# Fitting a Helical Minibinder to a DUF2383 Protein

The site on this DUF2383 domain-containing protein from Methylobacter poses a mixed chemical problem. Tryptophans and aliphatic side chains form a water-repelling surface, glycines leave shallow hollows in it, and a row of glutamates runs alongside. A binder must cover the nonpolar part while accommodating the charges.

Target sequence: MHIETLNKLLKDELSSVETYQQVLEKIQEDATLGDAAYITPIYEEHKEAAASLQGQIRNLGGTPSEDSGAWGTWAEIVQGGANMLGKGAALKALQEGEKSGAEDYEEALQESDLPEEARSLIQTKLLPAQQSHIRTLERLLDVAAA

Starting binder, 72 residues: SLKERRREKKLAQIDYLLDFAFELVDKIEAIIEASGDESSEEDKEEIEEMIKIIRLILKLIIDIIKEIIADQ

Structure prediction before any mutation:
């Protein structure tokens, strides 16, 4: 049960890692964007989150997922938004993905049988980081709209 | 309640995804209208890509709806 919960969160993070990797590649191709300074730390934090969840799953005797689950094609949707609708659409899509992940972390914290080490990791590090990403993306959206 | 709040968040996700999909539909319609009878190869490739993205969005919406139903 809690391995299944942690793997759901890992799948979210794997989707985020792929998505931000593709966004950063796009930014490098379009030198007019100054967002790399704000996006690169978010990408690195998702990689760290995925690694932390993988470690928790292994410590509990589980096998970490290697695929991204239902959100596995989110990178393609975000890239499509960037290519077809522009930077603002891509930033909003990234923010919506972050909101969805935060909701999944909040849901996981409602499980009474979640192991304490995993609960502490989510509560003190992973959820706060996700919330910070939402705020950073909101600021980038405000600048893009100006 | 927690269930009601969770459902409201999933419905907001669906609303966002539908808006995204319809922006793509609007762009497809604009390309078709501007091209008249002859679309360039670039136009056709853009339309095919947008249709692919719309299908991915719809598939994700279906998955979210299934989560709402399962949570009842």
């Amino acid at each position: 049960m809690h391995i299944e919960t942690l793997n759901k969160l890992l799948k979210d993070e794997l989707s985020s890692v792929e998505t931000y990797q593709q966004v950063l590649e796009k930014i490098q191709e379009d030198a007019t964007l100054g967002d790399a300074a704000y996006i690169t730390p978010i990408y690195e934090e998702h990689k760290e989150a995925a690694a932390s969840l993988q470690g928790q799953i292994r410590n509990l005797g589980g096998t970490p997922s290697e695929d991204s689950g239902a959100w596995g094609t989110w990178a393609e949707i975000v890239q499509g938004g960037a290519n077809m609708l522009g930077k603002g659409a891509a930033l909003k899509a990234l923010q919506e993905g972050e909101k969805s992940g935060a909701e999944d972390y909040e849901e996981a914290l409602q499980e009474s049988d979640l192991p304490e080490e995993a609960r502490s990791l989510i509560q003190t590090k992973l959820l706060p980081a996700q919330q910070s990403h939402i705020r950073t993306l909101e600021r980038l959206l405000d600048v893009a709209a100006a | 309640s927690l269930k009601e709040r969770r459902r409201e968040k999933k419905l907001a996700q669906i609303d966002y995804l539908l808006d995204f999909a319809f922006e793509l539909v609007d762009k497809i319609e604009a390309i078709i209208e501007a091209s008249g009878d002859e679309s360039s190869e670039e136009d056709k490739e853009e339309i095919e890509e947008m249709i692919k993205i719309i299908r991915l969005i719809l598939k994700l919406i279906i998955d979210i709806i299934k989560e709402i139903i399962a949570d009842q």

Two binder helices face the site, and every substitution below is in the binder. All structures and outcomes come from computational prediction, with nothing measured in a laboratory.

## Trial 1

As for tyrosine 16 to serine, leucine 17 to tyrosine and leucine 24 to serine, the binder is predicted to bind far worse. Originally, Tyr16 lies against target Lys92, Ala93 and Glu96, Leu17 against target Trp74, and Leu24 against target Leu85. The variant has no reliable pose, but two serines would plausibly leave much of this surface uncovered.

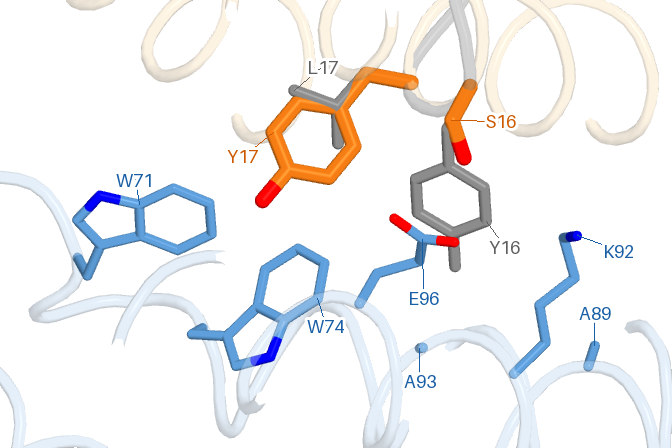
Tyrosine 16 to serine and leucine 17 to tyrosine, overlaid on the earlier pose near target Trp74 and Glu96, with old side chains gray, new ones orange and target residues blue. Each close-up shows one of several predicted models, with close polar atoms joined by dashes; some don't hold up in repeat predictions, and the text doesn't count them.

## Trial 2

Changing lysine 9 to tyrosine, leucine 17 to glutamate and glutamate 23 to aspartate sharply weakens predicted affinity. The model cannot place this variant with confidence. Tyrosine cannot reproduce Lys9's salt bridge to target Glu106, glutamate brings charge toward target Trp74, and the shorter aspartate may fall short of target Leu85.

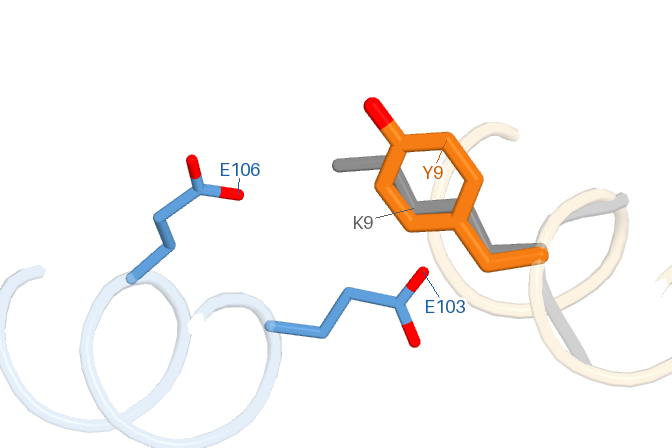
Lysine 9 to tyrosine, overlaid on the earlier pose beside target Glu103 and Glu106.

## Trial 3

With leucine 24 to lysine, lysine 27 to arginine and leucine 60 to isoleucine, modelled binding falls far below that of the running best. No dependable pose emerges. Lysine may be costly beside nonpolar target Leu85, though the subtler changes also disturb contacts: Lys27's with target Met84, and Leu60's with target Trp71 and Trp74.

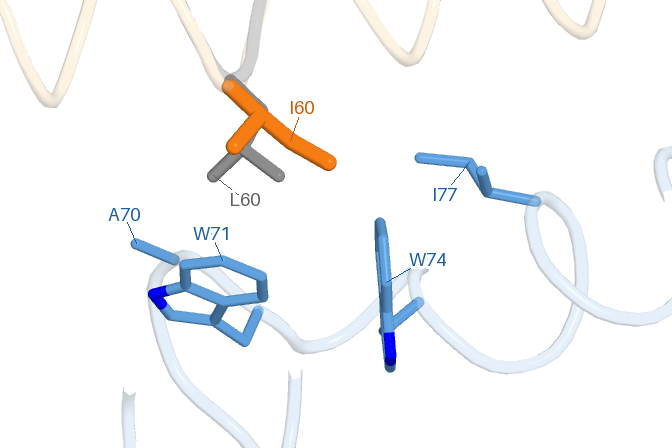
Leucine 60 to isoleucine, overlaid on the earlier pose near target Trp71 and Trp74.

## Trial 4

In models of the complex, the variant with lysine 9 to tyrosine, glutamate 49 to leucine and leucine 56 to asparagine binds far less favorably. Its placement is uncertain. Besides removing the charge at position 9 and altering a neighbor of target Met84, it puts a polar amide where Leu56 covers target Thr73, Glu76 and Ile77.

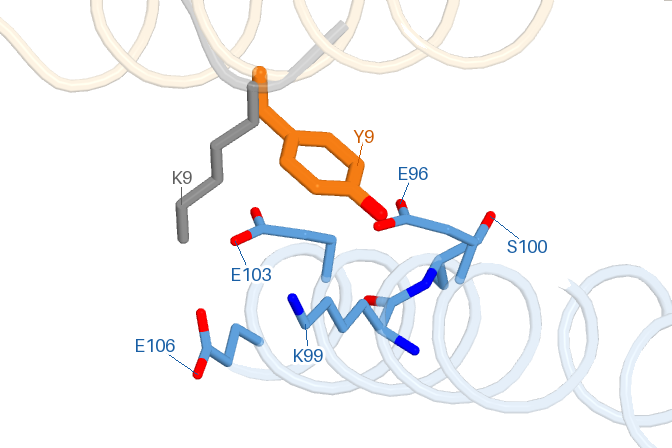
Lysine 9 to tyrosine, with target Ser100, Glu103 and Glu106.

## Trial 5

The binder with lysine 9 to arginine, tyrosine 16 to phenylalanine and glutamate 46 to arginine is predicted to roughly match the running best. Arg9 still meets target Glu103 but lacks the salt bridge, and Arg46 only grazes target Met84. Phe16 preserves the ring's packing without the hydrogen bond to target Ala93's backbone, suggesting that this bond is dispensable. The starting design stays.

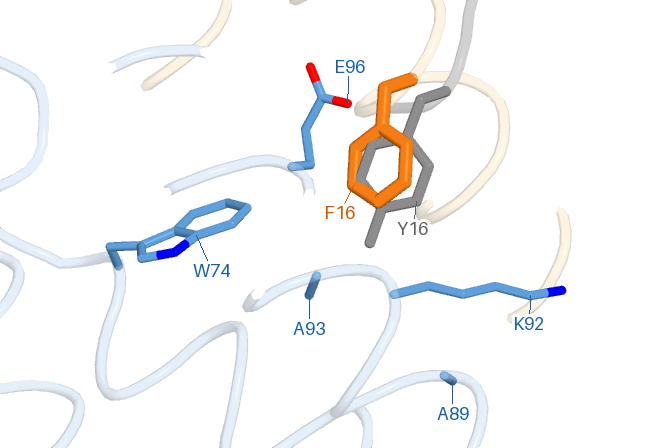
Tyrosine 16 to phenylalanine, with target Lys92, Ala93 and Glu96.

## Trial 6

As for tyrosine 16 to leucine, glutamate 46 to aspartate and leucine 60 to methionine, computed binding ends up far worse. Met60 retains both target tryptophans and Asp46 touches target Met84, but Leu16 keeps only target Glu96. Losing the ring is one plausible cause, although Lys9 also switches its salt bridge from target Glu106 to Asp104.

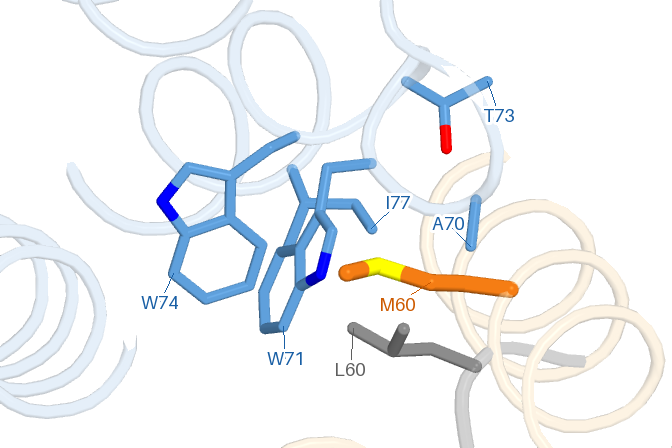
Leucine 60 to methionine, with target Trp71 and Trp74.

## Trial 7

Changing leucine 24 to histidine, methionine 50 to phenylalanine and leucine 60 to aspartate greatly reduces predicted affinity. Without a trustworthy pose, any explanation is tentative. Aspartate would be expensive to bury against the target tryptophans, histidine adds polarity near target Leu85, and phenylalanine may crowd target Met84.

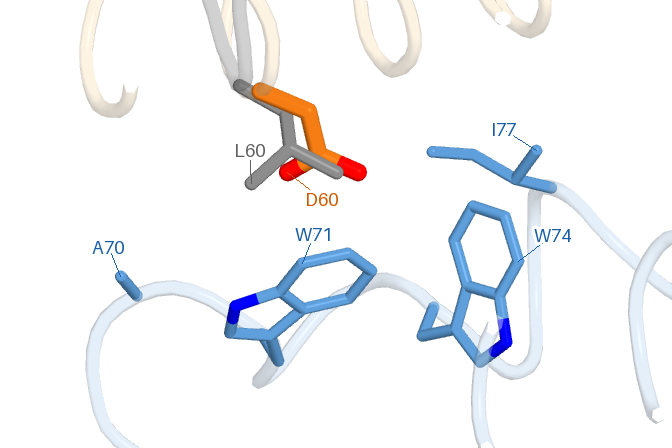
Leucine 60 to aspartate, overlaid on the earlier pose near target Trp71 and Trp74.

## Trial 8

With tyrosine 16 to threonine, glutamate 23 to aspartate and isoleucine 57 to phenylalanine, expected binding trails the running best by a wide margin. The arrangement of the complex is unresolved. Two side chains shrink on the first helix, while on the second a bulky ring may not fit where Ile57 meets target Ile77.

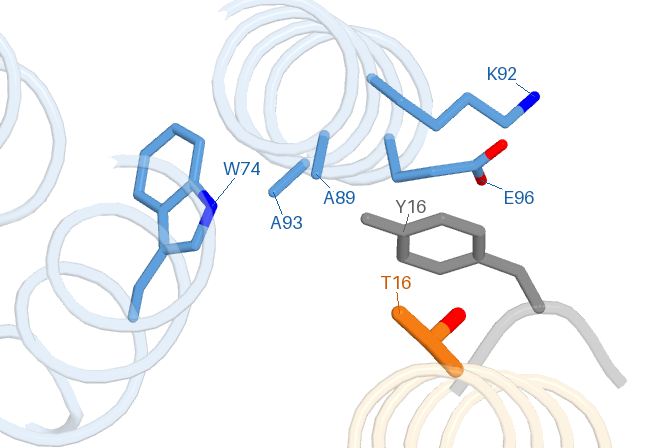
Tyrosine 16 to threonine, with target Lys92, Ala93 and Glu96.

## Trial 9

In the modelled complex, the variant with leucine 17 to valine, isoleucine 53 to asparagine and isoleucine 57 to valine binds much less favorably. No convincing pose is found. Leu17 contacts target Trp74 and both isoleucines contact target Ile77, so trimming all three may strip too much nonpolar surface from the center.

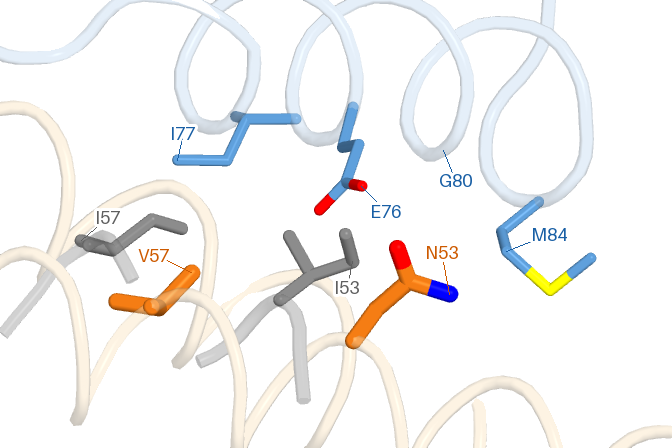
Isoleucine 53 to asparagine and isoleucine 57 to valine, with target Ile77 and Gly80.

## Trial 10

The binder with tyrosine 16 to phenylalanine, leucine 17 to serine and isoleucine 57 to glutamate is predicted to underperform the running best. Phe16 keeps its packing, but Ser17 loses target Trp74, and Glu57 sets a charged side chain against target Ile77. Binder Gln13 also loses its hydrogen bond to target Ser100. Since Phe16 appears tolerated in trial 5, the two polar replacements are the likelier causes.

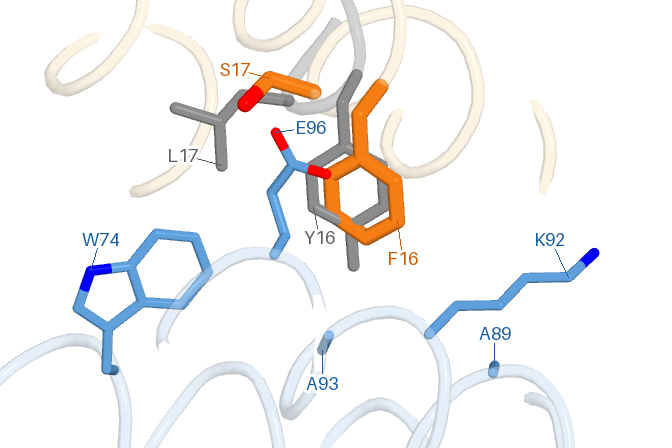
Tyrosine 16 to phenylalanine and leucine 17 to serine, with target Trp74, Ala93 and Glu96.

## Trial 11

As for leucine 24 to phenylalanine, glutamate 45 to alanine and isoleucine 53 to threonine, the binder is predicted to bind better. Where Leu24 reaches only target Leu85, Phe24 also covers Gly80, Gly81 and Met84. Glycines lack side chains, letting a flat ring approach the backbone closely. Thr53 keeps target Ile77 but gives up Gly80, possibly making room, and position 45 has no lasting contact in either form. The credit cannot be divided, and all three substitutions enter the new running best.

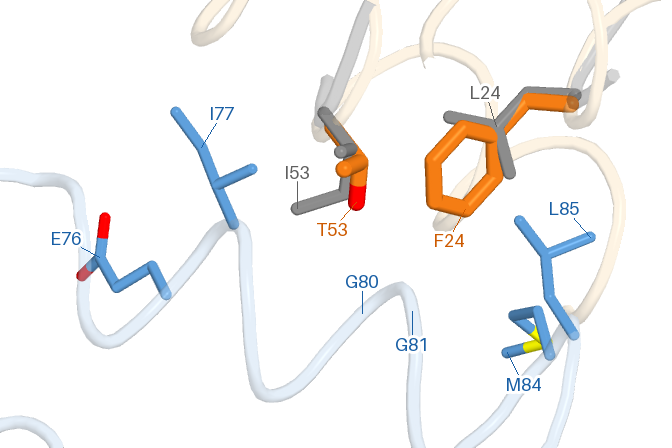
Leucine 24 to phenylalanine and isoleucine 53 to threonine, with target Ile77, Gly80, Gly81, Met84 and Leu85.

## Trial 12

Changing tyrosine 16 to histidine, glutamate 23 to tyrosine and lysine 27 to leucine severely weakens predicted affinity. The pose becomes unreliable. Leucine cannot replace Lys27's hydrogen bond to the backbone of target Met84, histidine offers target Glu96 a smaller ring, and tyrosine adds bulk beside target Leu85.

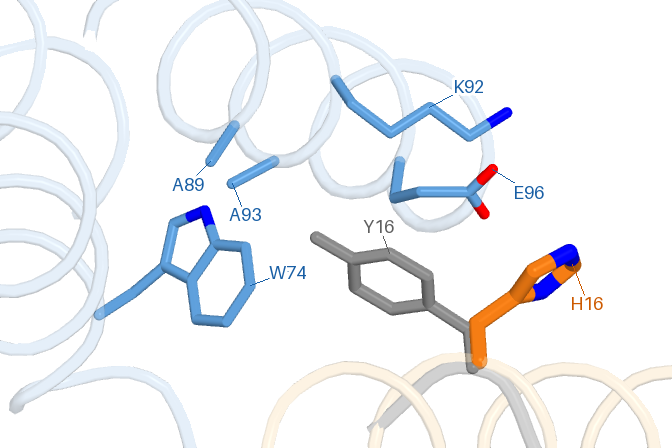
Tyrosine 16 to histidine, overlaid on the earlier pose near target Ala93 and Glu96.

## Trial 13

With leucine 2 to glutamine, modelled binding parallels that of the running best. Leu2 merely brushes target Gln110, and Gln2 brushes Glu107 and Gln110. So peripheral a position probably buries too little surface for polarity to matter. Leucine is retained.

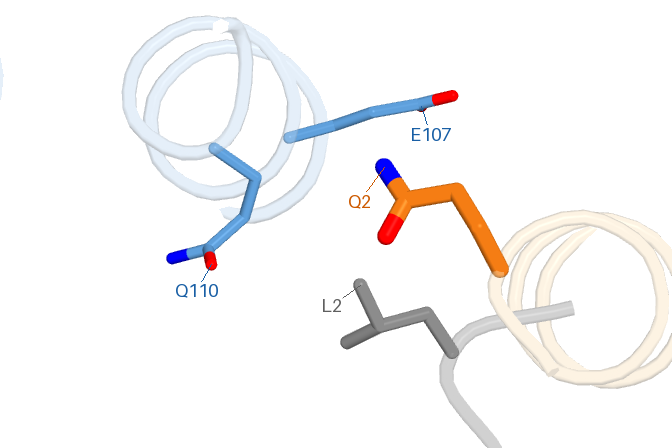
Leucine 2 to glutamine, with target Glu107 and Gln110.

## Trial 14

In models of the complex, the variant with arginine 6 to glutamine, lysine 9 to asparagine and lysine 27 to tyrosine binds far less favorably. Gln6 and Asn9 still touch target Glu107 and Glu103, respectively, but the salt bridge to Glu106 disappears. Tyr27 trades a backbone hydrogen bond for packing on target Met84 and Leu85. Removing three positive charges probably weakens attraction to this acidic target.

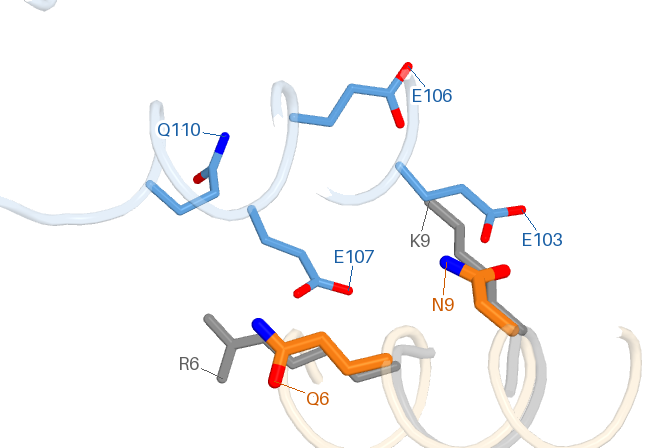
Arginine 6 to glutamine and lysine 9 to asparagine, with target Glu103, Glu106 and Glu107.

## Trial 15

The binder with threonine 53 to tryptophan is predicted to fall far short of the running best. This lone substitution leaves no credible pose. Thr53 sits directly against target Ile77, where there is also room for isoleucine but probably not for a large indole ring.

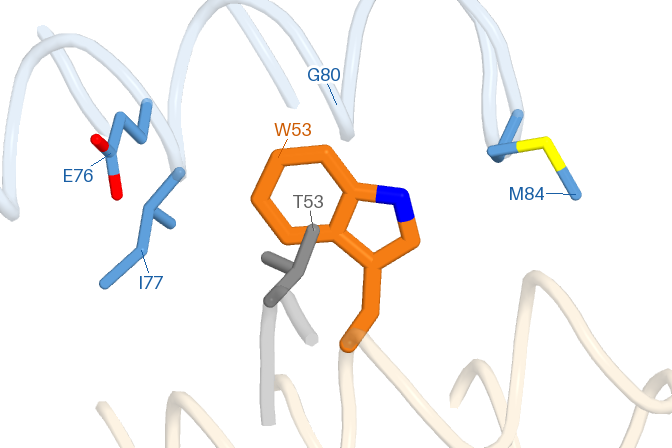
Threonine 53 to tryptophan, with target Ile77 and Gly80.

## Trial 16

As for methionine 50 to serine, computed binding ends up better. Met50 presses on target Met84, whereas Ser50 scarcely reaches it, and binder Glu49 gains contact with target Asn83. The smaller side chain may relieve crowding around Met84, which Phe24 also contacts, though the contacts alone do not establish this. Serine is carried forward.

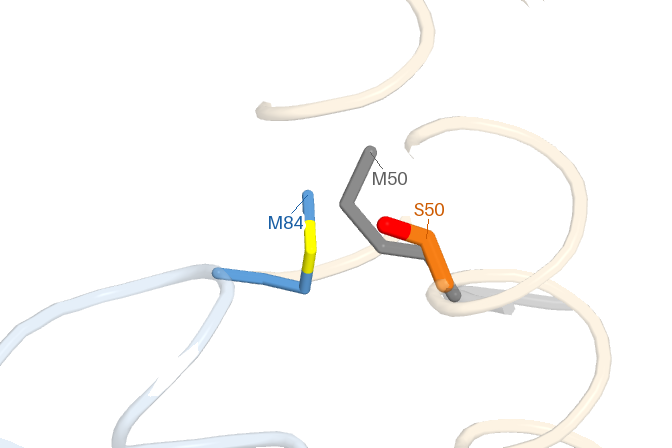
Methionine 50 to serine, with target Met84.

## Trial 17

Changing tyrosine 16 to phenylalanine, isoleucine 62 to aspartate and glutamate 67 to methionine leaves predicted affinity about as it is. Phe16 keeps target Glu96 and adds Ala93, again suggesting that the hydroxyl is optional. Position 62 stays clear of the target, and position 67 only skims target Ala70. None of these substitutions is kept.

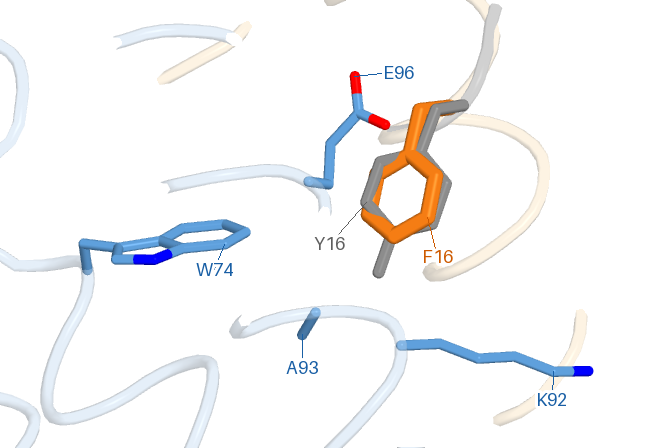
Tyrosine 16 to phenylalanine, with target Ala93 and Glu96.

## What the target asks of a binder

The best design comes from trial 16 and combines leucine 24 to phenylalanine, glutamate 45 to alanine, methionine 50 to serine and isoleucine 53 to threonine. It is predicted to bind far better than the start, with a confidently modelled interface.

Final binder: SLKERRREKKLAQIDYLLDFAFEFVDKIEAIIEASGDESSEEDKAEIEESIKTIRLILKLIIDIIKEIIADQ

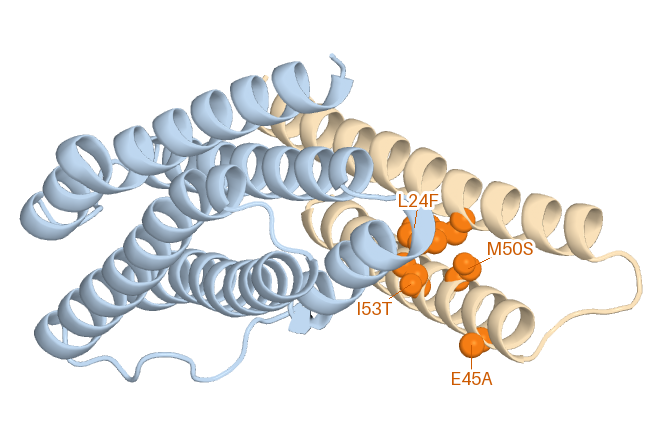
The final complex, with the target pale blue, the binder pale orange and side chains that differ from the start as orange spheres.

The predictions favor a nonpolar center. Binder Phe20 and Phe24 cover the target surface around Gly81 and Leu85, Leu17 and Leu60 meet target Trp74, and Leu56 and Ile57 flank target Ile77. Small residues suit neighboring positions, with serine at 50 and threonine at 53, while position 16 appears to prefer tyrosine or phenylalanine.

At the edges, the models favor positive side chains at binder positions 6 and 9, facing the target glutamates. Binder Gln13 and Glu49 supply hydrogen bonds to target Ser100 and Asn83, and Lys27 rests on target Met84.

The clearest predicted feature to avoid is tryptophan at position 53. Evidence from combined substitutions also argues against putting charge into the nonpolar center, shrinking several of its side chains together, or removing the binder's positive charges at the rim.